# Mutating a nanobody against a cyclic nucleotide-binding domain-containing protein

The target, a cyclic nucleotide-binding domain-containing protein from Nitrososphaerota: MGEIGEVMHLARSGRLIVKLSSEARPGEILVDASGKRVGKIAELIGPVKAPYASVIPMTDRTAKLVGAKVFSAGMAKPARRQRR

The starting nanobody, numbered sequentially like the target: QVQLQESGGGLVQAGGSLRLSCAASGQGFRSLNSGWFRQAPGKEREFVALIVVSIGFAYYADSVQGRFTISRDNAETTVYLQMNSLKPEDTAVYYCAAIRGAYFSSDRDFLYWGQGTQVTVSS

Modelled complex:
């Protein structure tokens, strides 16, 4: 389990902005050091040599995540239709 | 098809400020992100700033961080570059550019370009 990066700030849109220290892809699920869910990478931003990720939060406590290191928990699975 | 036109360049004393504008027109501009590049005489074109409009995130080259601010007025489809604390080394032609997405290797990933506006900073 490798460090993906660090949460730099919360954008006005509600997205977490993560400065990446490892290769990452849209759809990757991020967790904190305790394994608690942080969010899903929506898109990569910036030059390929110094990239950031825009992350859709999966927690209500996004302000507490600023400064936290984040780790990959694997790729998000496609949404399934679960309503009847 | 997107068309971009810069304005606001000129001659300014070191330490001064200028605000560049980039008027955008054409179908599809709202789905693109906007950036600025510059090219000084005898040098390769270099990245200056990018704004990711969906989240309001701006990214800057180290050489301009803290002095330049990119913004975008969605109502008029205009992109701005506020340049403060100008230095002679900021002298260049400044280009507005548009990209799909926000992840890039070089200026070749940018799809649409303006013709450029000259900024000259005298010492």

All structures and outcomes here were computed, and none was measured in an experiment.

## Isoleucine for Tyr103

With isoleucine in place of Tyr103 in CDR3, the binder was expected to bind about as tightly as the starting design, which remained the baseline. The tyrosine lay against the target's Leu44, Val48 and Pro51. Isoleucine kept the first two contacts, suggesting that a smaller hydrophobic side chain sufficed.

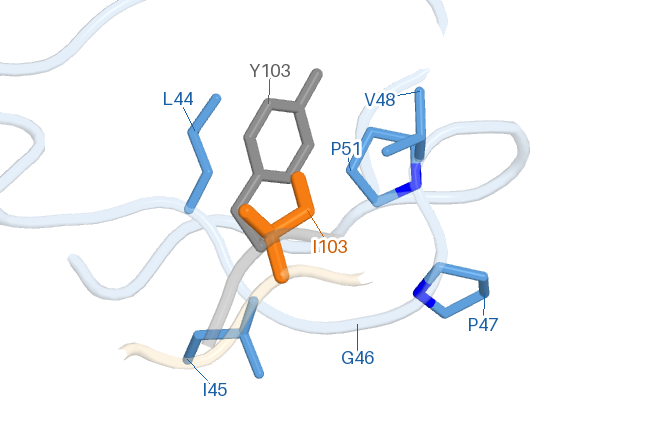
Isoleucine (orange) replacing Tyr103 (gray), with target residues including Leu44, Val48 and Pro51 in blue. The close-ups each come from a single predicted structure, whose polar contacts are dashed; some don't hold up in repeat predictions, and the text doesn't count them.

## Leucine for Phe104, phenylalanine for Ser105

Upon putting leucine in place of Phe104 and phenylalanine in place of Ser105, the complex was predicted to form far less readily. Phe104 had rested on the target's Gly46 and Pro47 and made backbone hydrogen bonds with Gly46 and Val48, while Ser105 only grazed Val48. This CDR3 candidate could not be reliably placed, leaving each mutation's role unclear.

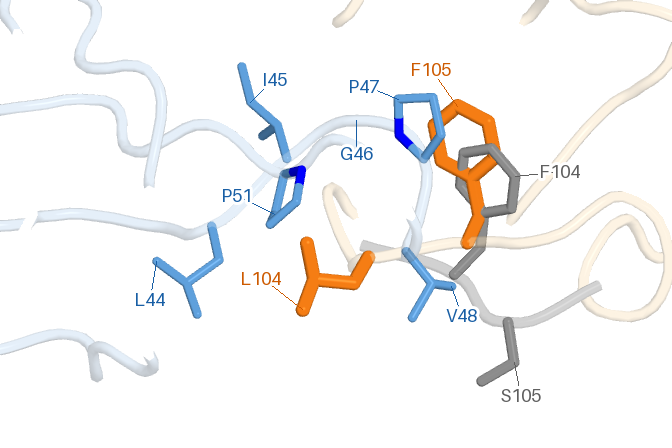
Leucine at 104 and phenylalanine at 105, with the target's Gly46, Pro47 and Val48.

## Glycine for Ser54, asparagine for Phe57

With glycine replacing Ser54 and asparagine replacing Phe57 in CDR2, the binder was predicted to fall far short of the baseline. Ser54 had only brushed the target's Ser13 and Glu43, but Phe57 had nestled against His9, Ile17, Ile45 and Tyr52. Losing that ring may have hurt, though no dependable structure emerged to show it.

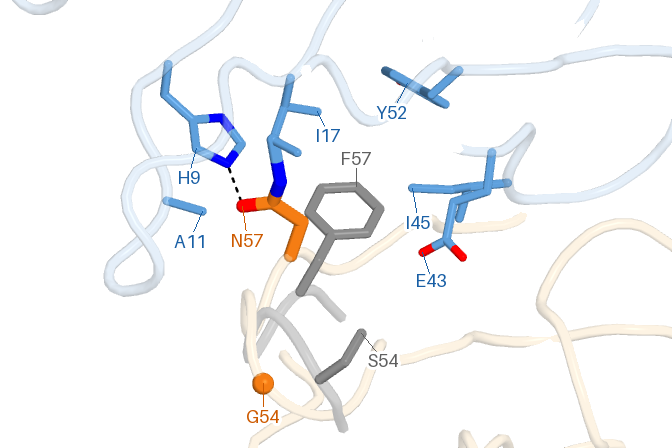
Glycine at 54 and asparagine at 57, with the target's His9, Ile17, Glu43, Ile45 and Tyr52.

## Serine for Ala102, isoleucine for Phe104

Modeling suggested that, with serine in place of Ala102 and isoleucine in place of Phe104, the binder lost affinity. Ala102 had sat against the target's Ile45, and both original residues had hydrogen-bonded to the backbone of Gly46. The new binding geometry was uncertain, and neither mutation could be singled out.

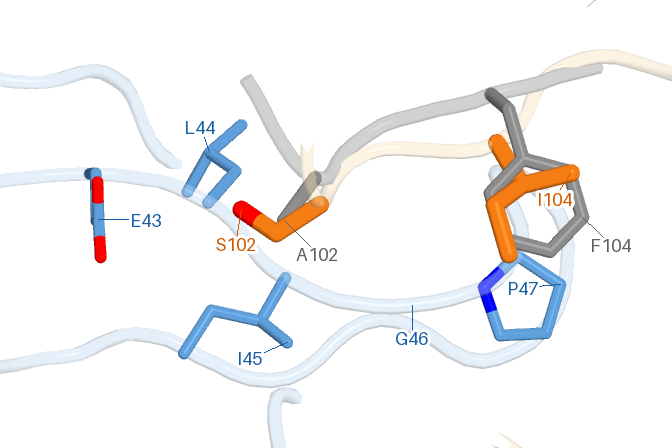
Serine at 102 and isoleucine at 104, with the target's Ile45, Gly46 and Pro47.

## Valine for Phe57

Against the target, valine in place of Phe57 made for a worse predicted binder, with no trustworthy model of the complex. Valine is hydrophobic but short, so it may have given up the ring's contacts with the target's His9, Ile17, Ile45 and Tyr52 without offering anything in return.

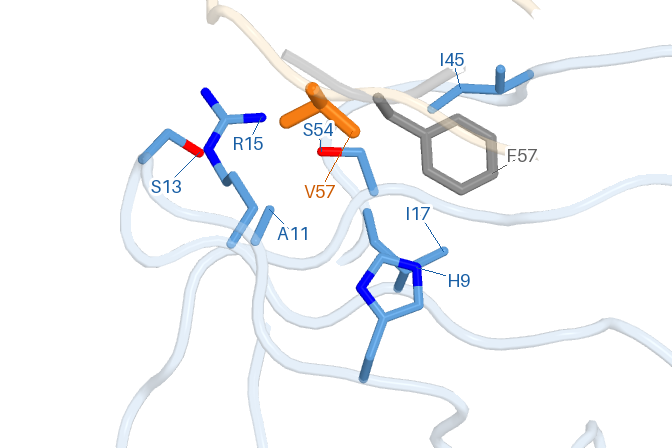
Valine replacing Phe57, with the target's His9, Ile17 and Ile45.

## Arginine for Ser105

With arginine in place of Ser105, the binder was expected to bind about as tightly as before. The longer side chain leaned on the target's Val48, which serine had hardly reached, but the extra contact brought no clear benefit. The baseline stayed.

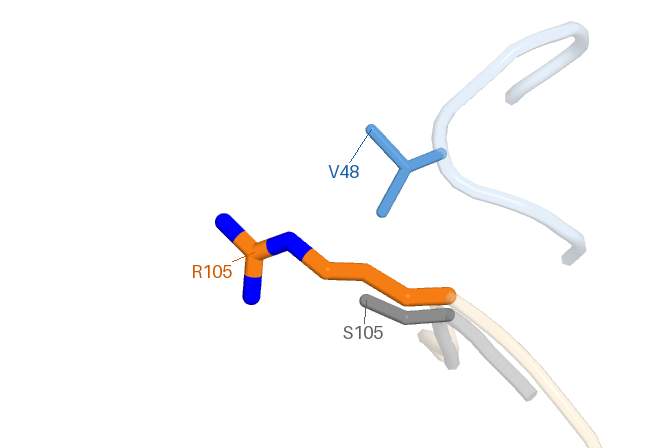
Arginine replacing Ser105, with the target's Val48.

## Valine for Ile55

Upon substituting valine for Ile55 in CDR2, the modeled complex formed about as readily. Isoleucine had touched the target's Ser13 and Arg15, whereas valine, one carbon smaller, retained only Arg15. Packing against Ser13 seemed dispensable, and the baseline was kept.

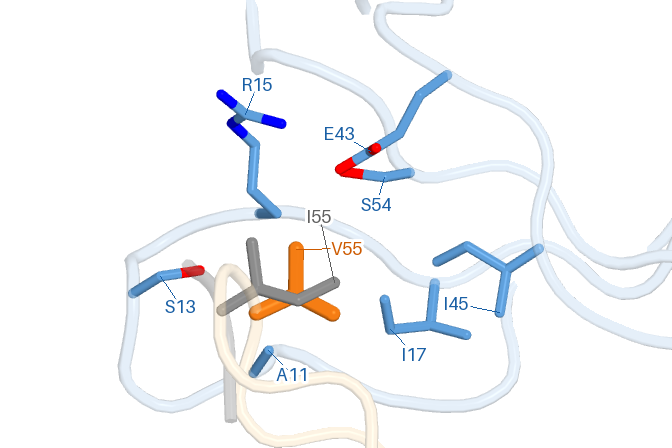
Valine replacing Ile55, with the target's Ser13 and Arg15.

## Valine for Tyr59

With valine in place of Tyr59 in CDR2, the binder was predicted to outperform the baseline. Tyrosine had spread across the target's Gly46, Pro47 and Tyr52, while valine contacted only Tyr52. The lost contacts did not explain the gain, though a compact side chain may have fitted more easily. This candidate became the baseline.

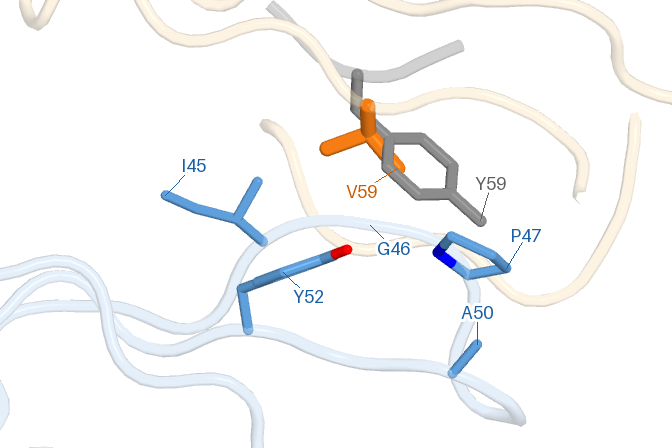
Valine replacing Tyr59, with the target's Gly46, Pro47 and Tyr52.

## Phenylalanine for Val52

Modeling suggested that, with phenylalanine in place of Val52 in CDR2, the binder lost much of its affinity. Valine had scarcely reached the target's Ile45. The ring now pressed against it, as did the binder's Tyr103. Added hydrophobic contact often helps, so crowding was a possible but unproven cause.

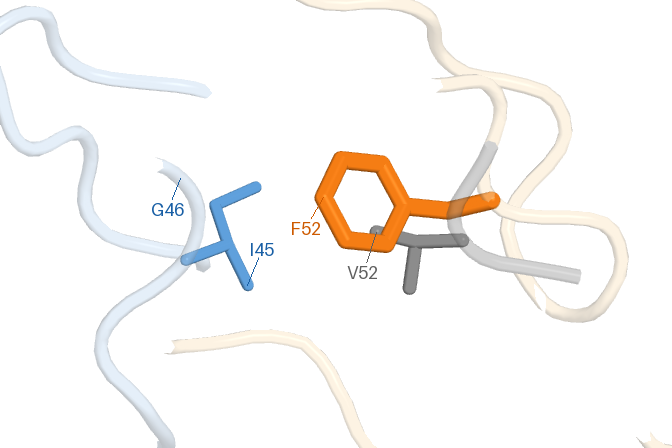
Phenylalanine replacing Val52, with the target's Ile45 and Gly46.

## Leucine for Phe104

Against the target, leucine in place of Phe104 made for a far worse predicted binder. Leucine still lay on the target's Gly46 and Pro47 and kept the backbone hydrogen bond to Gly46, but the bond to Val48 disappeared. The binder's Phe57 also lost contact with the target's Ile45, hinting that the disturbance reached both loops.

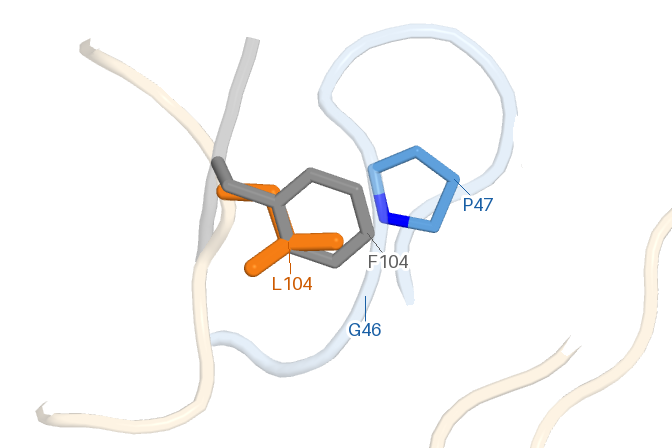
Leucine replacing Phe104, with the target's Gly46 and Pro47.

## Aspartate for Gly56

With aspartate in place of Gly56 in CDR2, the binder was expected to bind about as tightly as the baseline, which was retained. Both residues merely skimmed the target's Arg12. Although the charges were complementary, no salt bridge appeared.

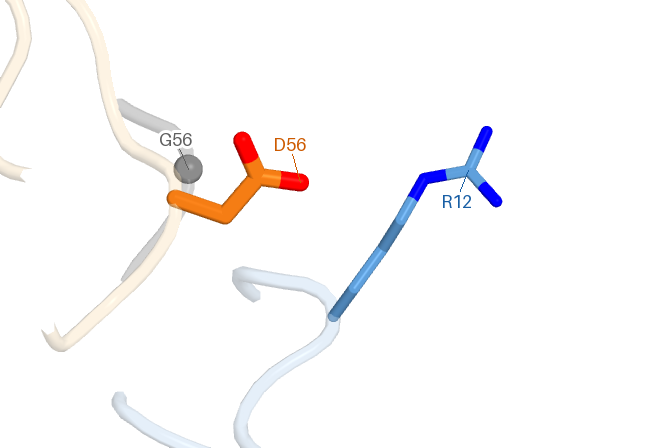
Aspartate replacing Gly56, with the target's Arg12.

## Aspartate for Ala102

Upon putting aspartate in place of Ala102, the complex was predicted to form far less readily. Contact with the target's Ile45 and the backbone bond to Gly46 survived, and the binder's Tyr103 also reached Ile45. However, the new carboxylate sat close to the target's Glu43, making repulsion between negative charges a likely cause.

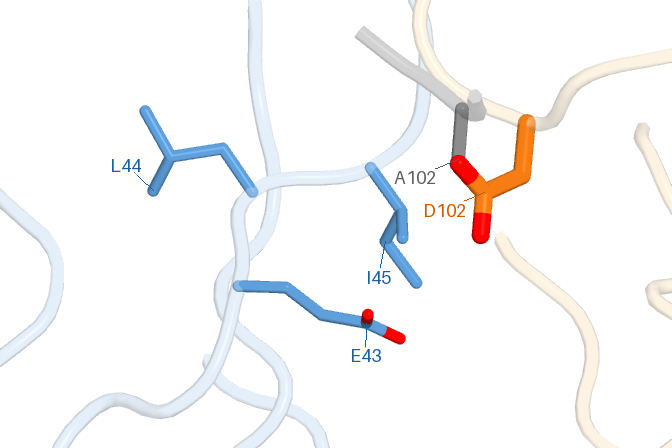
Aspartate replacing Ala102, with the target's Glu43, Leu44 and Ile45.

## Asparagine for Ser105

With asparagine in place of Ser105, the binder roughly matched the baseline in predicted affinity and did not replace it. Like serine, asparagine made only glancing contact with the target's Val48, consistent with a position at the edge of the interface.

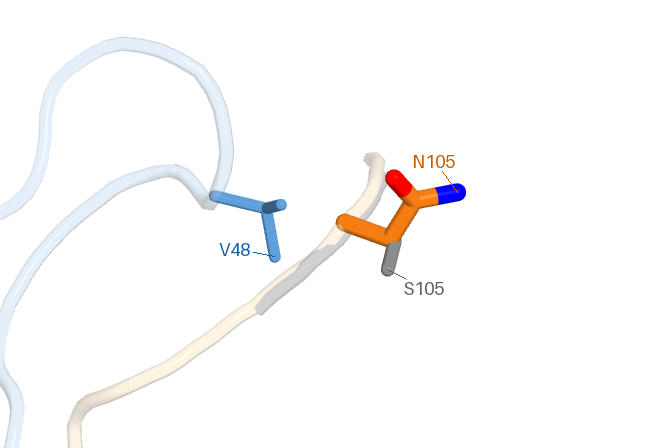
Asparagine replacing Ser105, with the target's Val48.

## Glycine for Phe57, leucine for Phe104

Modeling suggested that, with glycine in place of Phe57 and leucine in place of Phe104, the binder gained affinity, and this candidate became the baseline. Glycine gave up the ring's contacts and just brushed the target's Ala11. The binder's Ile55 traded packing on the target's Ser13 for hydrogen bonds through its backbone, and Gly56 formed a backbone bond with the target's Arg12. Leu104 rested on the target's Gly46 and held both backbone bonds, to Gly46 and Val48.

Leucine alone had fared far worse on the same baseline, so glycine made the difference in this pairing. Having no side chain, it may have let CDR2 settle against the target in a way that valine or asparagine could not.

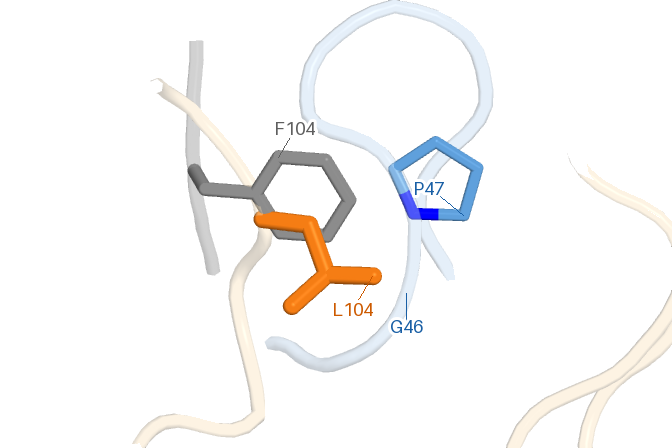
Leucine replacing Phe104, with the target's Gly46 and Pro47.

## Leucine for Ile55, glutamine for Leu104

Against the target, leucine in place of Ile55 and glutamine in place of Leu104 made for a far worse predicted binder. The original residues had bonded to the target's Ser13 and to its Gly46 and Val48, respectively. Altered branching at 55 or polarity at 104 could have unsettled these anchors, but the model was too uncertain to tell.

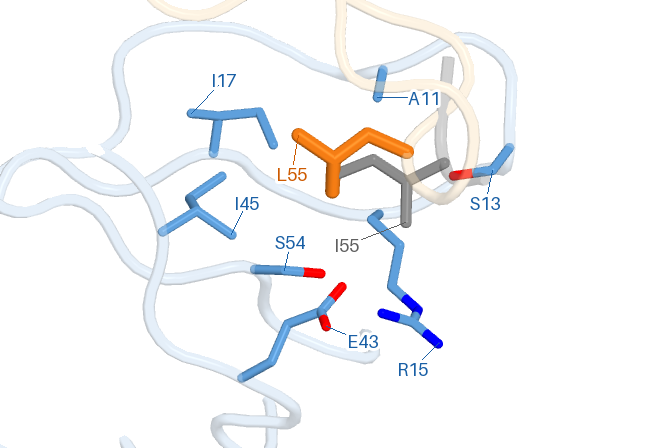
Leucine replacing Ile55, with the target's Ser13 and Arg15.

## Isoleucine for Leu104

With isoleucine in place of Leu104, the binder was expected to bind more tightly, and the mutation was kept. Packing on the target's Gly46 and the backbone bonds to Gly46 and Val48 were unchanged, so contacts did not explain the gain. Isoleucine branches nearer the backbone and may have steadied an extended conformation. Its earlier, poorer showing had come alongside Ser102, Phe57 and Tyr59.

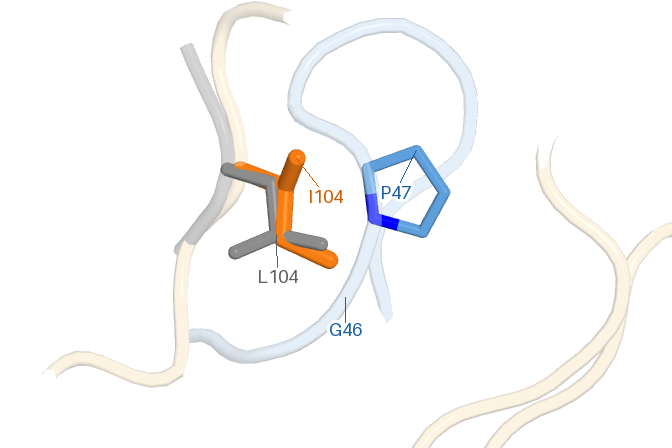
Isoleucine replacing Leu104, with the target's Gly46 and Pro47.

## What this target wants from a binder

The best design overall carried Gly57, Val59 and Ile104: QVQLQESGGGLVQAGGSLRLSCAASGQGFRSLNSGWFRQAPGKEREFVALIVVSIGGAVYADSVQGRFTISRDNAETTVYLQMNSLKPEDTAVYYCAAIRGAYISSDRDFLYWGQGTQVTVSS

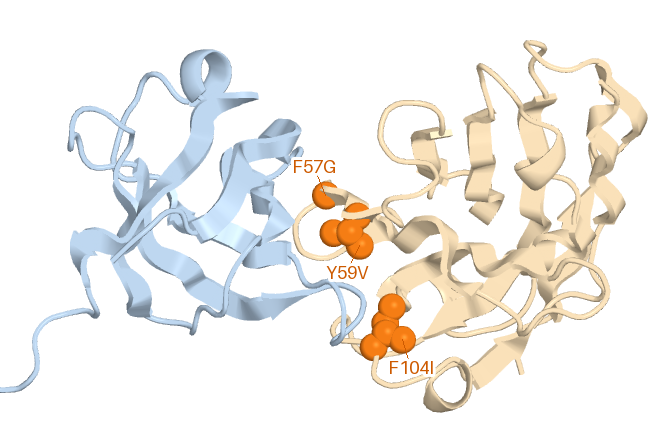
The final complex, with the target in pale blue, the binder in pale orange and the side chains that differ from the start as orange spheres.

This design was predicted to bind far better than the starting nanobody, with a confidently modeled interface. Its framework contributed too: Phe47 rested on the target's Pro47, Asp62 formed a salt bridge with the target's Lys19, and Tyr60 and Gln65 hydrogen-bonded to the target's Tyr52.

Above all, the predictions favored backbone hydrogen bonds to two target loops. In CDR3, Ala102 and Ile104 paired with the target's Gly46, and Ile104 also with Val48. This segment suited a small, uncharged residue at 102, a hydrophobic one at 103 against the target's Leu44 and Val48, and isoleucine over leucine at 104 once Gly57 was present.

In CDR2, Ile55 and Gly56 bonded to the target's Ser13 and Arg12. The favored residues were isoleucine (or, in the starting design, valine) at 55 against the target's Arg15, glycine at 57 with an aliphatic residue at 104, and compact valine at 59 against the target's Ile45 and Tyr52.

The predictions argued against a negative charge at binder position 102 near the target's Glu43, a bulky ring at 52, valine at 57, and leucine at 104 while Phe57 remained. Polar mutations at 56 and 105 offered little, and extra side-chain contact alone was no guide to better predicted binding.